# Designing a minibinder against an Apea-like HEPN domain-containing protein

The target is an Apea-like HEPN domain-containing protein.

Target sequence: MQKIDMQHGDMLDSEHSRELFAYYGLAVYYGQALEQQLVNLILLMKMSQGKVVSEEDLEDLYERKMSSSLGQLIHEVRHHFTFSEEETRQLNELWKQRNSIVHHYFKERIHETFSPEGRSRMIKELEDFKDRAQELEISLQQYTGAWIAELGLDAESAAALQTLERMHAESMHARALEEDESL

Starting binder sequence: MLSKEEKLKLNELLAEFHSKYQKIKRFVIKILLKKQQSNGDDDDKKEIKKMQKKFLKQVKELEEMYKEIMSF

Predicted structure:
Amino acid sequence: MQKIDMQHGDMLDSEHSRELFAYYGLAVYYGQALEQQLVNLILLMKMSQGKVVSEEDLEDLYERKMSSSLGQLIHEVRHHFTFSEEETRQLNELWKQRNSIVHHYFKERIHETFSPEGRSRMIKELEDFKDRAQELEISLQQYTGAWIAELGLDAESAAALQTLERMHAESMHARALEEDESL
Amino acid sequence: MLSKEEKLKLNELLAEFHSKYQKIKRFVIKILLKKQQSNGDDDDKKEIKKMQKKFLKQVKELEEMYKEIMSF
């Protein structure tokens, strides 16, 4: 019985382990937020092609795409948008990292969870993923706005949309600052 | 600087803000769909204007929450 040796107790009971699990949750959450923005782009793309003809079609499409993997969403969006070389690289890297985080993260890193140095490396990796997912979500807003303008949103509504996207981007930075202070 | 209670309130506001933000974006997409389907008759024009006014109101309401978030 090795539990008396306290290594598992440190992982289960330590403040550091709780912080690790919190960063894991944040990474998953912001990966999903990026997926939702990619789905929004796909909805707009399909509408511009005349492939959405009712509100029921829109809701059905939304639900199907929300069930898609990040890689499938990225592949579909890249078919219709010219992303920068940096955006393409970041999306591909996030896709690989997201697959690792969702499917195998703790299995592949179980030994790292037992030491403060291992937990710190994991937290940094998760924080880096979260930050990059947030920045990519924000950068994708430019494509959503441009596409909406192409589809004919009036000037007043377009200005309000720009305000909405600015508030979203700025609120993301407020959350990041709050989390840094807690570390 | 933030107390435990202030951090909790901020996290709740951010979650609510993000939820409303996504709903508002989907509402814009619905406005565009309605415009695309419109034949230009008066009933469609009135409905689109009503939806646009609702969108503008939603953004203003979210702006109040945004100000509270940024005040932390």

All structures and binding outcomes here are computed predictions, and none has been measured in an experiment.

## The core and rim of the interface

The first variant carries K25R. In helix 1 of the binder, Lys25 forms a hydrogen bond to target Gln37 and a salt bridge with Glu165. Modeling suggests that the binder loses affinity upon this mutation. Arginine keeps the salt bridge and packs against target Leu164, but its hydrogen bond goes to Thr144 instead. Its bulky charged group may fit poorly beside this partly nonpolar surface. The starting design remains the running best.

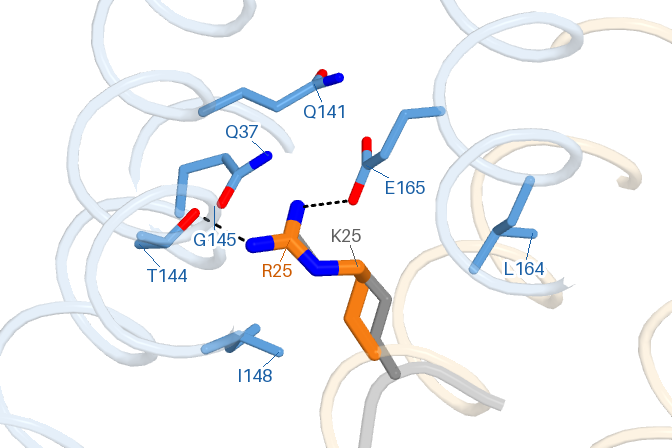
K25R near target Gln37, Thr144, Leu164 and Glu165, with the old side chain in gray, the new one in orange and target residues in blue. Throughout, dashed lines are the polar contacts of just the one model drawn; some don't hold up in repeat predictions, and the text doesn't count them.

Q52Y alters helix 2, where binder Gln52 only grazes target Asp154 and Ser157. With this mutation, predicted affinity holds steady. The tyrosine lies against both residues and hydrogen-bonds to the Asp154 backbone. Such contacts at a polar rim may do little more than replace those with water, and the mutation is not kept.

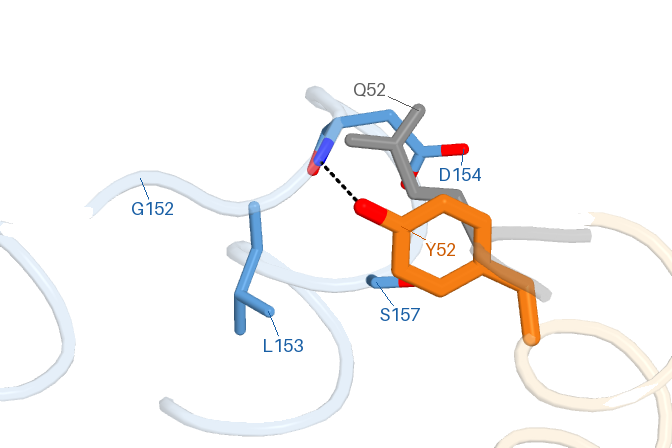
Q52Y beside target Asp154 and Ser157.

L14Y replaces a helix 1 leucine that rests on target Ser171 and Arg175. One would expect this variant to bind about as tightly as the running best. The ring retains those partners, adds target Tyr30 and Met172, and forms a hydrogen bond to His168. Extra bulk alone apparently brings no advantage here, so Leu14 stays.

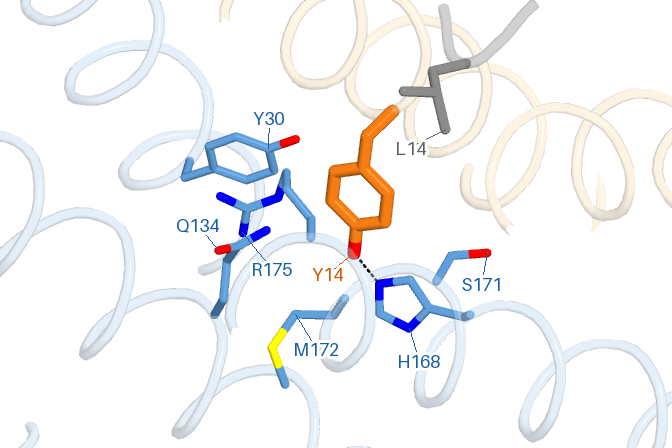
L14Y among target Tyr30, His168, Ser171, Met172 and Arg175.

M70Q changes a methionine near the end of helix 2 that touches target Ala174. Modeling suggests that the binder retains its affinity. Glutamine finds no lasting partner, which implies that the methionine contact contributes little. The mutation is set aside.

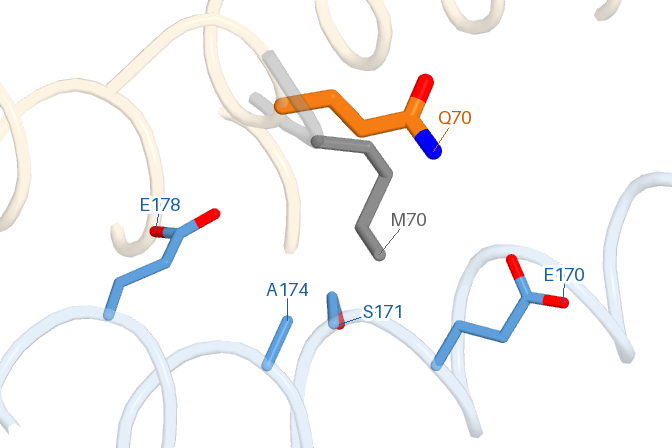
M70Q near target Glu170, Ser171 and Ala174.

K25M returns to the binder lysine that pairs with target Gln37 and Glu165. Through this mutation, predicted affinity rises. Methionine gives up both polar interactions and packs against target Leu161 and Leu164. Elsewhere, binder Tyr21 loses contact with target Glu165, while binder His18 gains Ala33 and Glu137.

A charged group pays a price for leaving water, and a salt bridge does not always repay it. Since arginine fares worse than lysine and methionine better, this site probably prefers a flexible, uncharged chain against its leucines. The K25M variant becomes the running best.

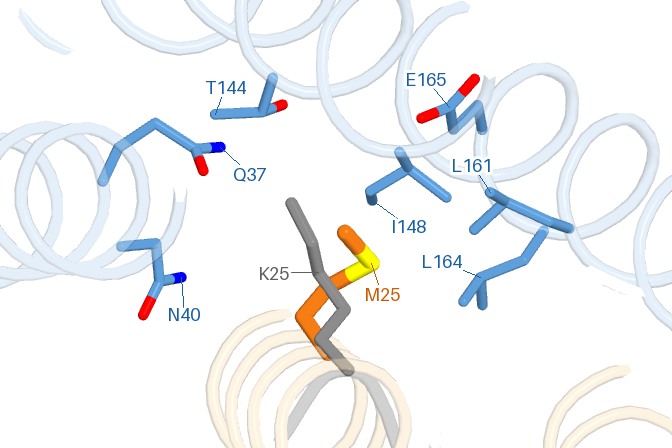
K25M with target Gln37, Leu161, Leu164 and Glu165.

L56I swaps a helix 2 leucine, which leans on target Glu156, for its isomer. The variant is expected to bind just as tightly as the running best. Isoleucine touches both Glu156 and Ser157 of the target, a polar surface that probably distinguishes little between the two shapes. Leu56 is retained.

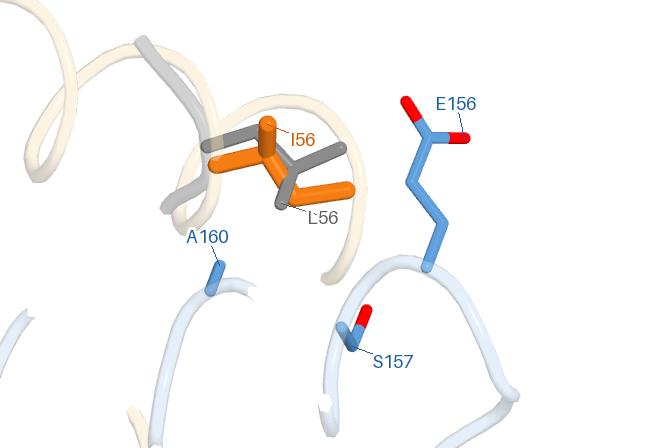
L56I beside target Glu156, Ser157 and Ala160.

## Along the face of helix 1

N11L replaces a binder asparagine that, in the running best, makes only glancing contact with target Leu26. The model indicates essentially unchanged affinity. Leucine nestles against target Tyr23, Leu26 and Leu177. Although the chemistry looks well matched, these contacts yield no predicted gain, and Asn11 stays.

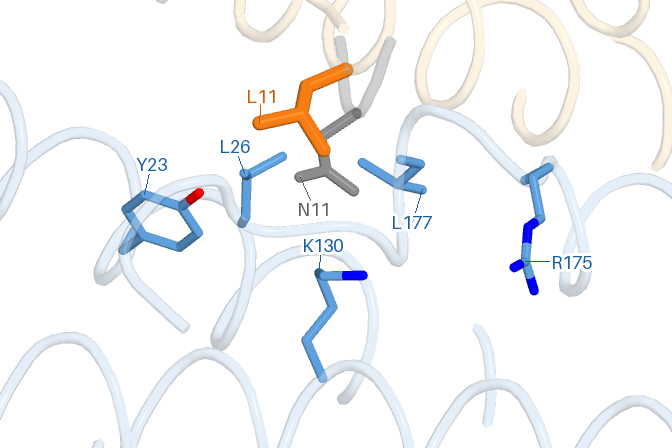
N11L near target Tyr23, Leu26 and Leu177.

Y21H shortens an aromatic side chain. Binder Tyr21 hydrogen-bonds to target Gln37 and Gln141 while packing against Leu164 and His168. With histidine in its place, predicted affinity falls sharply. The smaller ring preserves the packing partners but loses both hydrogen bonds, probably because it cannot reach as far as the tyrosine hydroxyl. The mutation is rejected.

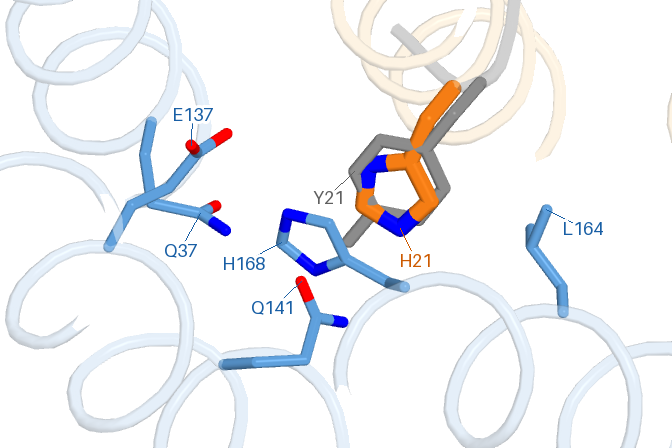
Y21H among target Gln37, Gln141, Leu164 and His168.

L33V trims a binder leucine that contacts target Met47, Val52, Ser54 and Leu58. One would expect binding on a par with the running best. Valine loses Val52 but holds the other three, and neighboring binder Leu32 picks up Met47. The patch seems to tolerate a smaller hydrophobic residue, but Leu33 is kept.

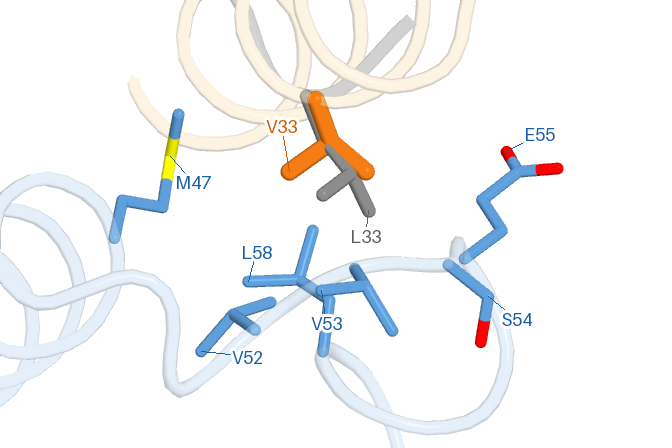
L33V with target Met47, Val52, Ser54 and Leu58.

Y21N puts a small amide in place of the binder tyrosine that links target Gln37 and Gln141. Modeling suggests a loss of affinity. Asparagine still touches target Leu164 and His168 and bonds to Gln141, but not to Gln37. Binder Gln22 also loses its hydrogen bond to target Asn40.

The pattern at position 21 is instructive. Tyrosine bonds to both glutamines and fares best, asparagine bonds to one and fares worse, and histidine bonds to neither and fares far worse. These hydrogen bonds thus appear to matter, and Tyr21 remains.

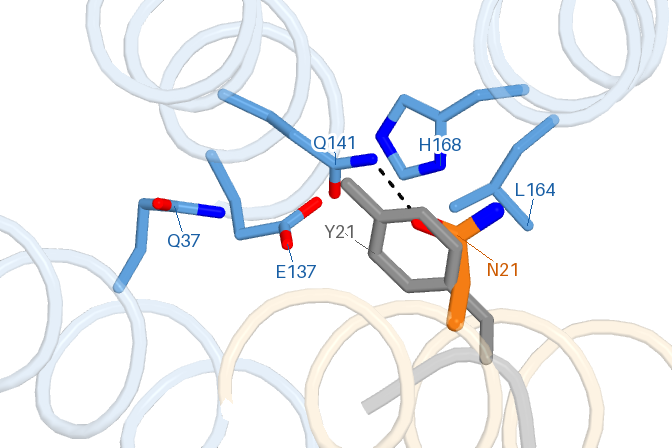
Y21N near target Gln37, Gln141, Leu164 and His168.

F17L removes a binder ring that lies on target Met167 and His168. Predicted affinity holds steady through this mutation. Leucine makes no persistent contact, and several other packing contacts lapse. However, binder Lys7 gains a salt bridge to target Glu127, and binder Leu8 meets Glu19 and Ala22. The gains may offset the losses, so the ring cannot be assumed idle. Phe17 stays.

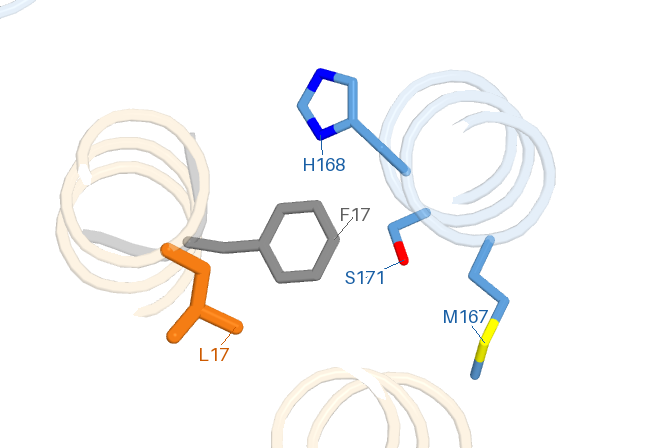
F17L beside target Met167, His168 and Ser171.

## The face of helix 2

E63V replaces a binder glutamate that packs against target Met167. The variant is expected to bind more weakly than the running best. Valine touches the same methionine. Binder His18 loses target Ala33 and Glu137, but it does so harmlessly in L56I, so the contacts do not explain the result. One possibility is that valine, which branches close to the backbone, suits the helix less well. Glu63 is retained.

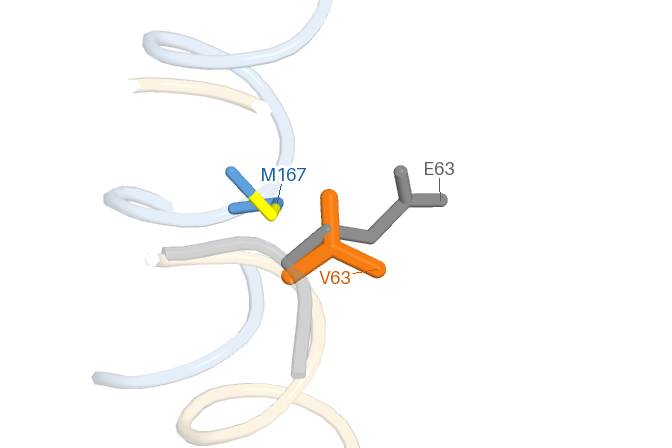
E63V next to target Met167.

F55S exchanges a large side chain for a small one. Binder Phe55 covers target Ser157, Ala160 and Leu161. Modeling suggests that the binder loses a great deal of affinity. Serine maintains none of these contacts, and nothing elsewhere compensates. The ring probably anchors helix 2 by burying a largely nonpolar patch, and it stays in place.

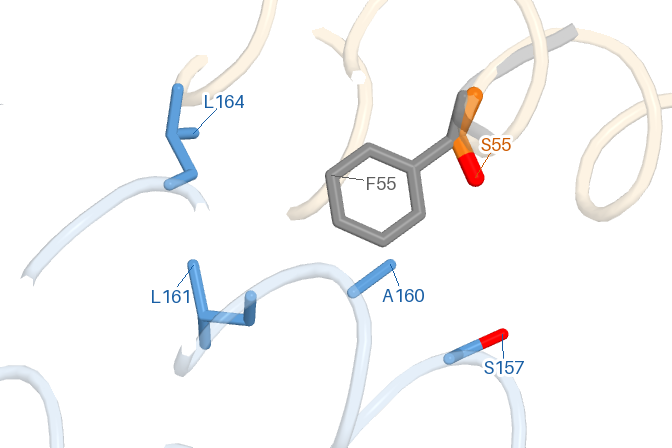
F55S with target Ser157, Ala160, Leu161 and Leu164.

L56M revisits the adjacent binder leucine, which rests on target Glu156. With this mutation, computed affinity stays level. Like isoleucine, methionine adds target Ser157, and binder Gln52 forms hydrogen bonds to target Asp154. Three nonpolar side chains perform alike, suggesting a permissive rim position. The running best is unchanged.

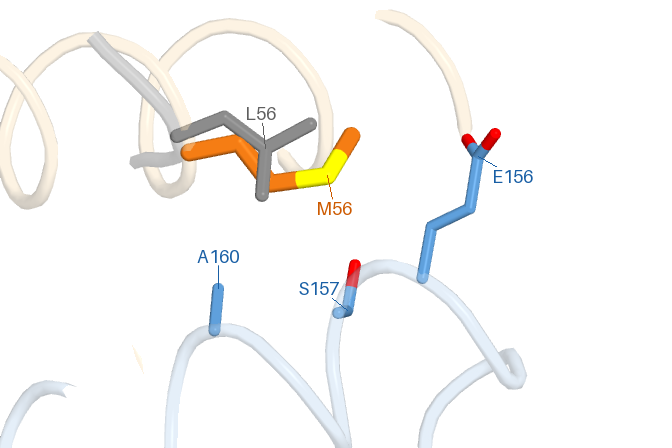
L56M near target Glu156, Ser157 and Ala160.

## Toward the binder's termini

L14K introduces a charge where binder Leu14, in the running best, packs only on target Ser171. One would expect this variant to bind more tightly. Lysine hydrogen-bonds to the backbone of target Met172 and Ala174 and packs against the latter. Binder Met1 and Leu2 also gain contacts with target Glu181 and Arg175, respectively.

The site lies where a target helix ends in a loop. Backbone carbonyls at a helix end often lack partners, and lysine's amino group is well suited to supply one. This may explain why lysine helps where tyrosine does not. L14K joins K25M in the running best.

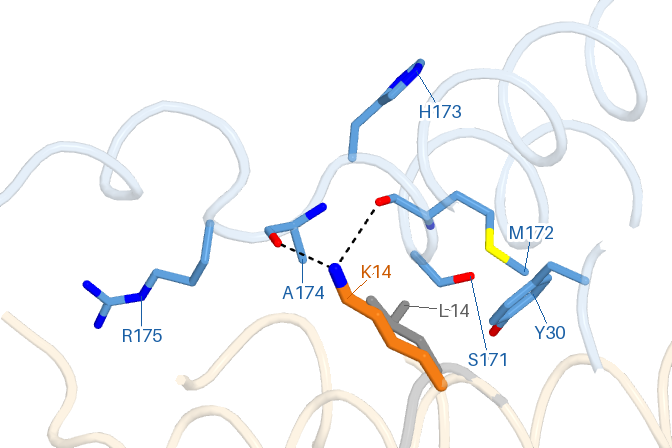
L14K near target Ser171, Met172, Ala174 and Arg175.

Y66H alters a helix 2 tyrosine that hydrogen-bonds to target Arg166 and Glu170 and packs on Met167. The model suggests that affinity is maintained. Histidine loses Arg166 but keeps the other two interactions, which seem sufficient. Unlike position 21, this site accepts the shorter ring, although the mutation is not adopted.

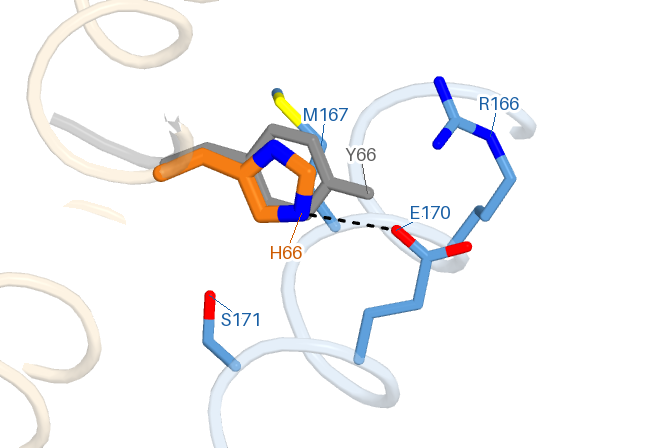
Y66H among target Arg166, Met167 and Glu170.

K4G removes a side chain at the start of helix 1, where binder Lys4 forms a salt bridge with target Glu19. Predicted affinity holds steady. Glycine has no stable contact, while binder Lys7 gains a salt bridge to target Glu179. Ion pairs at this edge may be weak or interchangeable. Lys4 is kept.

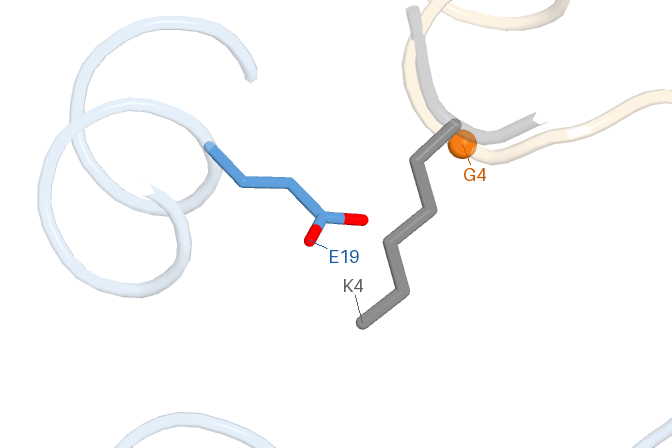
K4G beside target Glu19.

## What the target asks of a binder

The best design overall is L14K+K25M. It is predicted to bind far better than the starting design, and its interface is modeled with confidence.

Final binder sequence: MLSKEEKLKLNELKAEFHSKYQKIMRFVIKILLKKQQSNGDDDDKKEIKKMQKKFLKQVKELEEMYKEIMSF

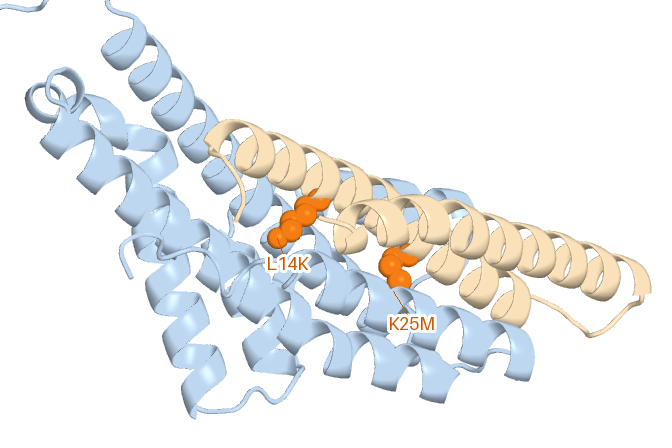
The final complex, with the target in pale blue, the binder in pale orange and the side chains that differ from the start as orange spheres.

The predictions favor specific chemistry at four binder positions. Position 21 calls for tyrosine, which packs on target Leu164 and His168 while bonding to Gln37 and Gln141. Position 55 calls for a large hydrophobic group, such as phenylalanine, over target Ala160 and Leu161. Position 25 does best with methionine against target Leu161, and position 14 with lysine reaching the backbone of target Met172 and Ala174.

The modeled interface also relies on contacts that no variant tests directly. Binder Val28, Ile29 and Leu32 cover a hydrophobic surface that includes target Leu44, Leu58, Ile148 and Leu151, and binder Lys30 pairs with target Glu55 and Glu59. Binder positions 4, 11, 17, 33, 52, 56, 66 and 70 tolerate the mutations tried, and added contacts there bring no predicted gain.

The predictions argue against shortening Tyr21, reducing Phe55 to a small polar residue, placing a positive charge at binder position 25, or putting valine at binder position 63.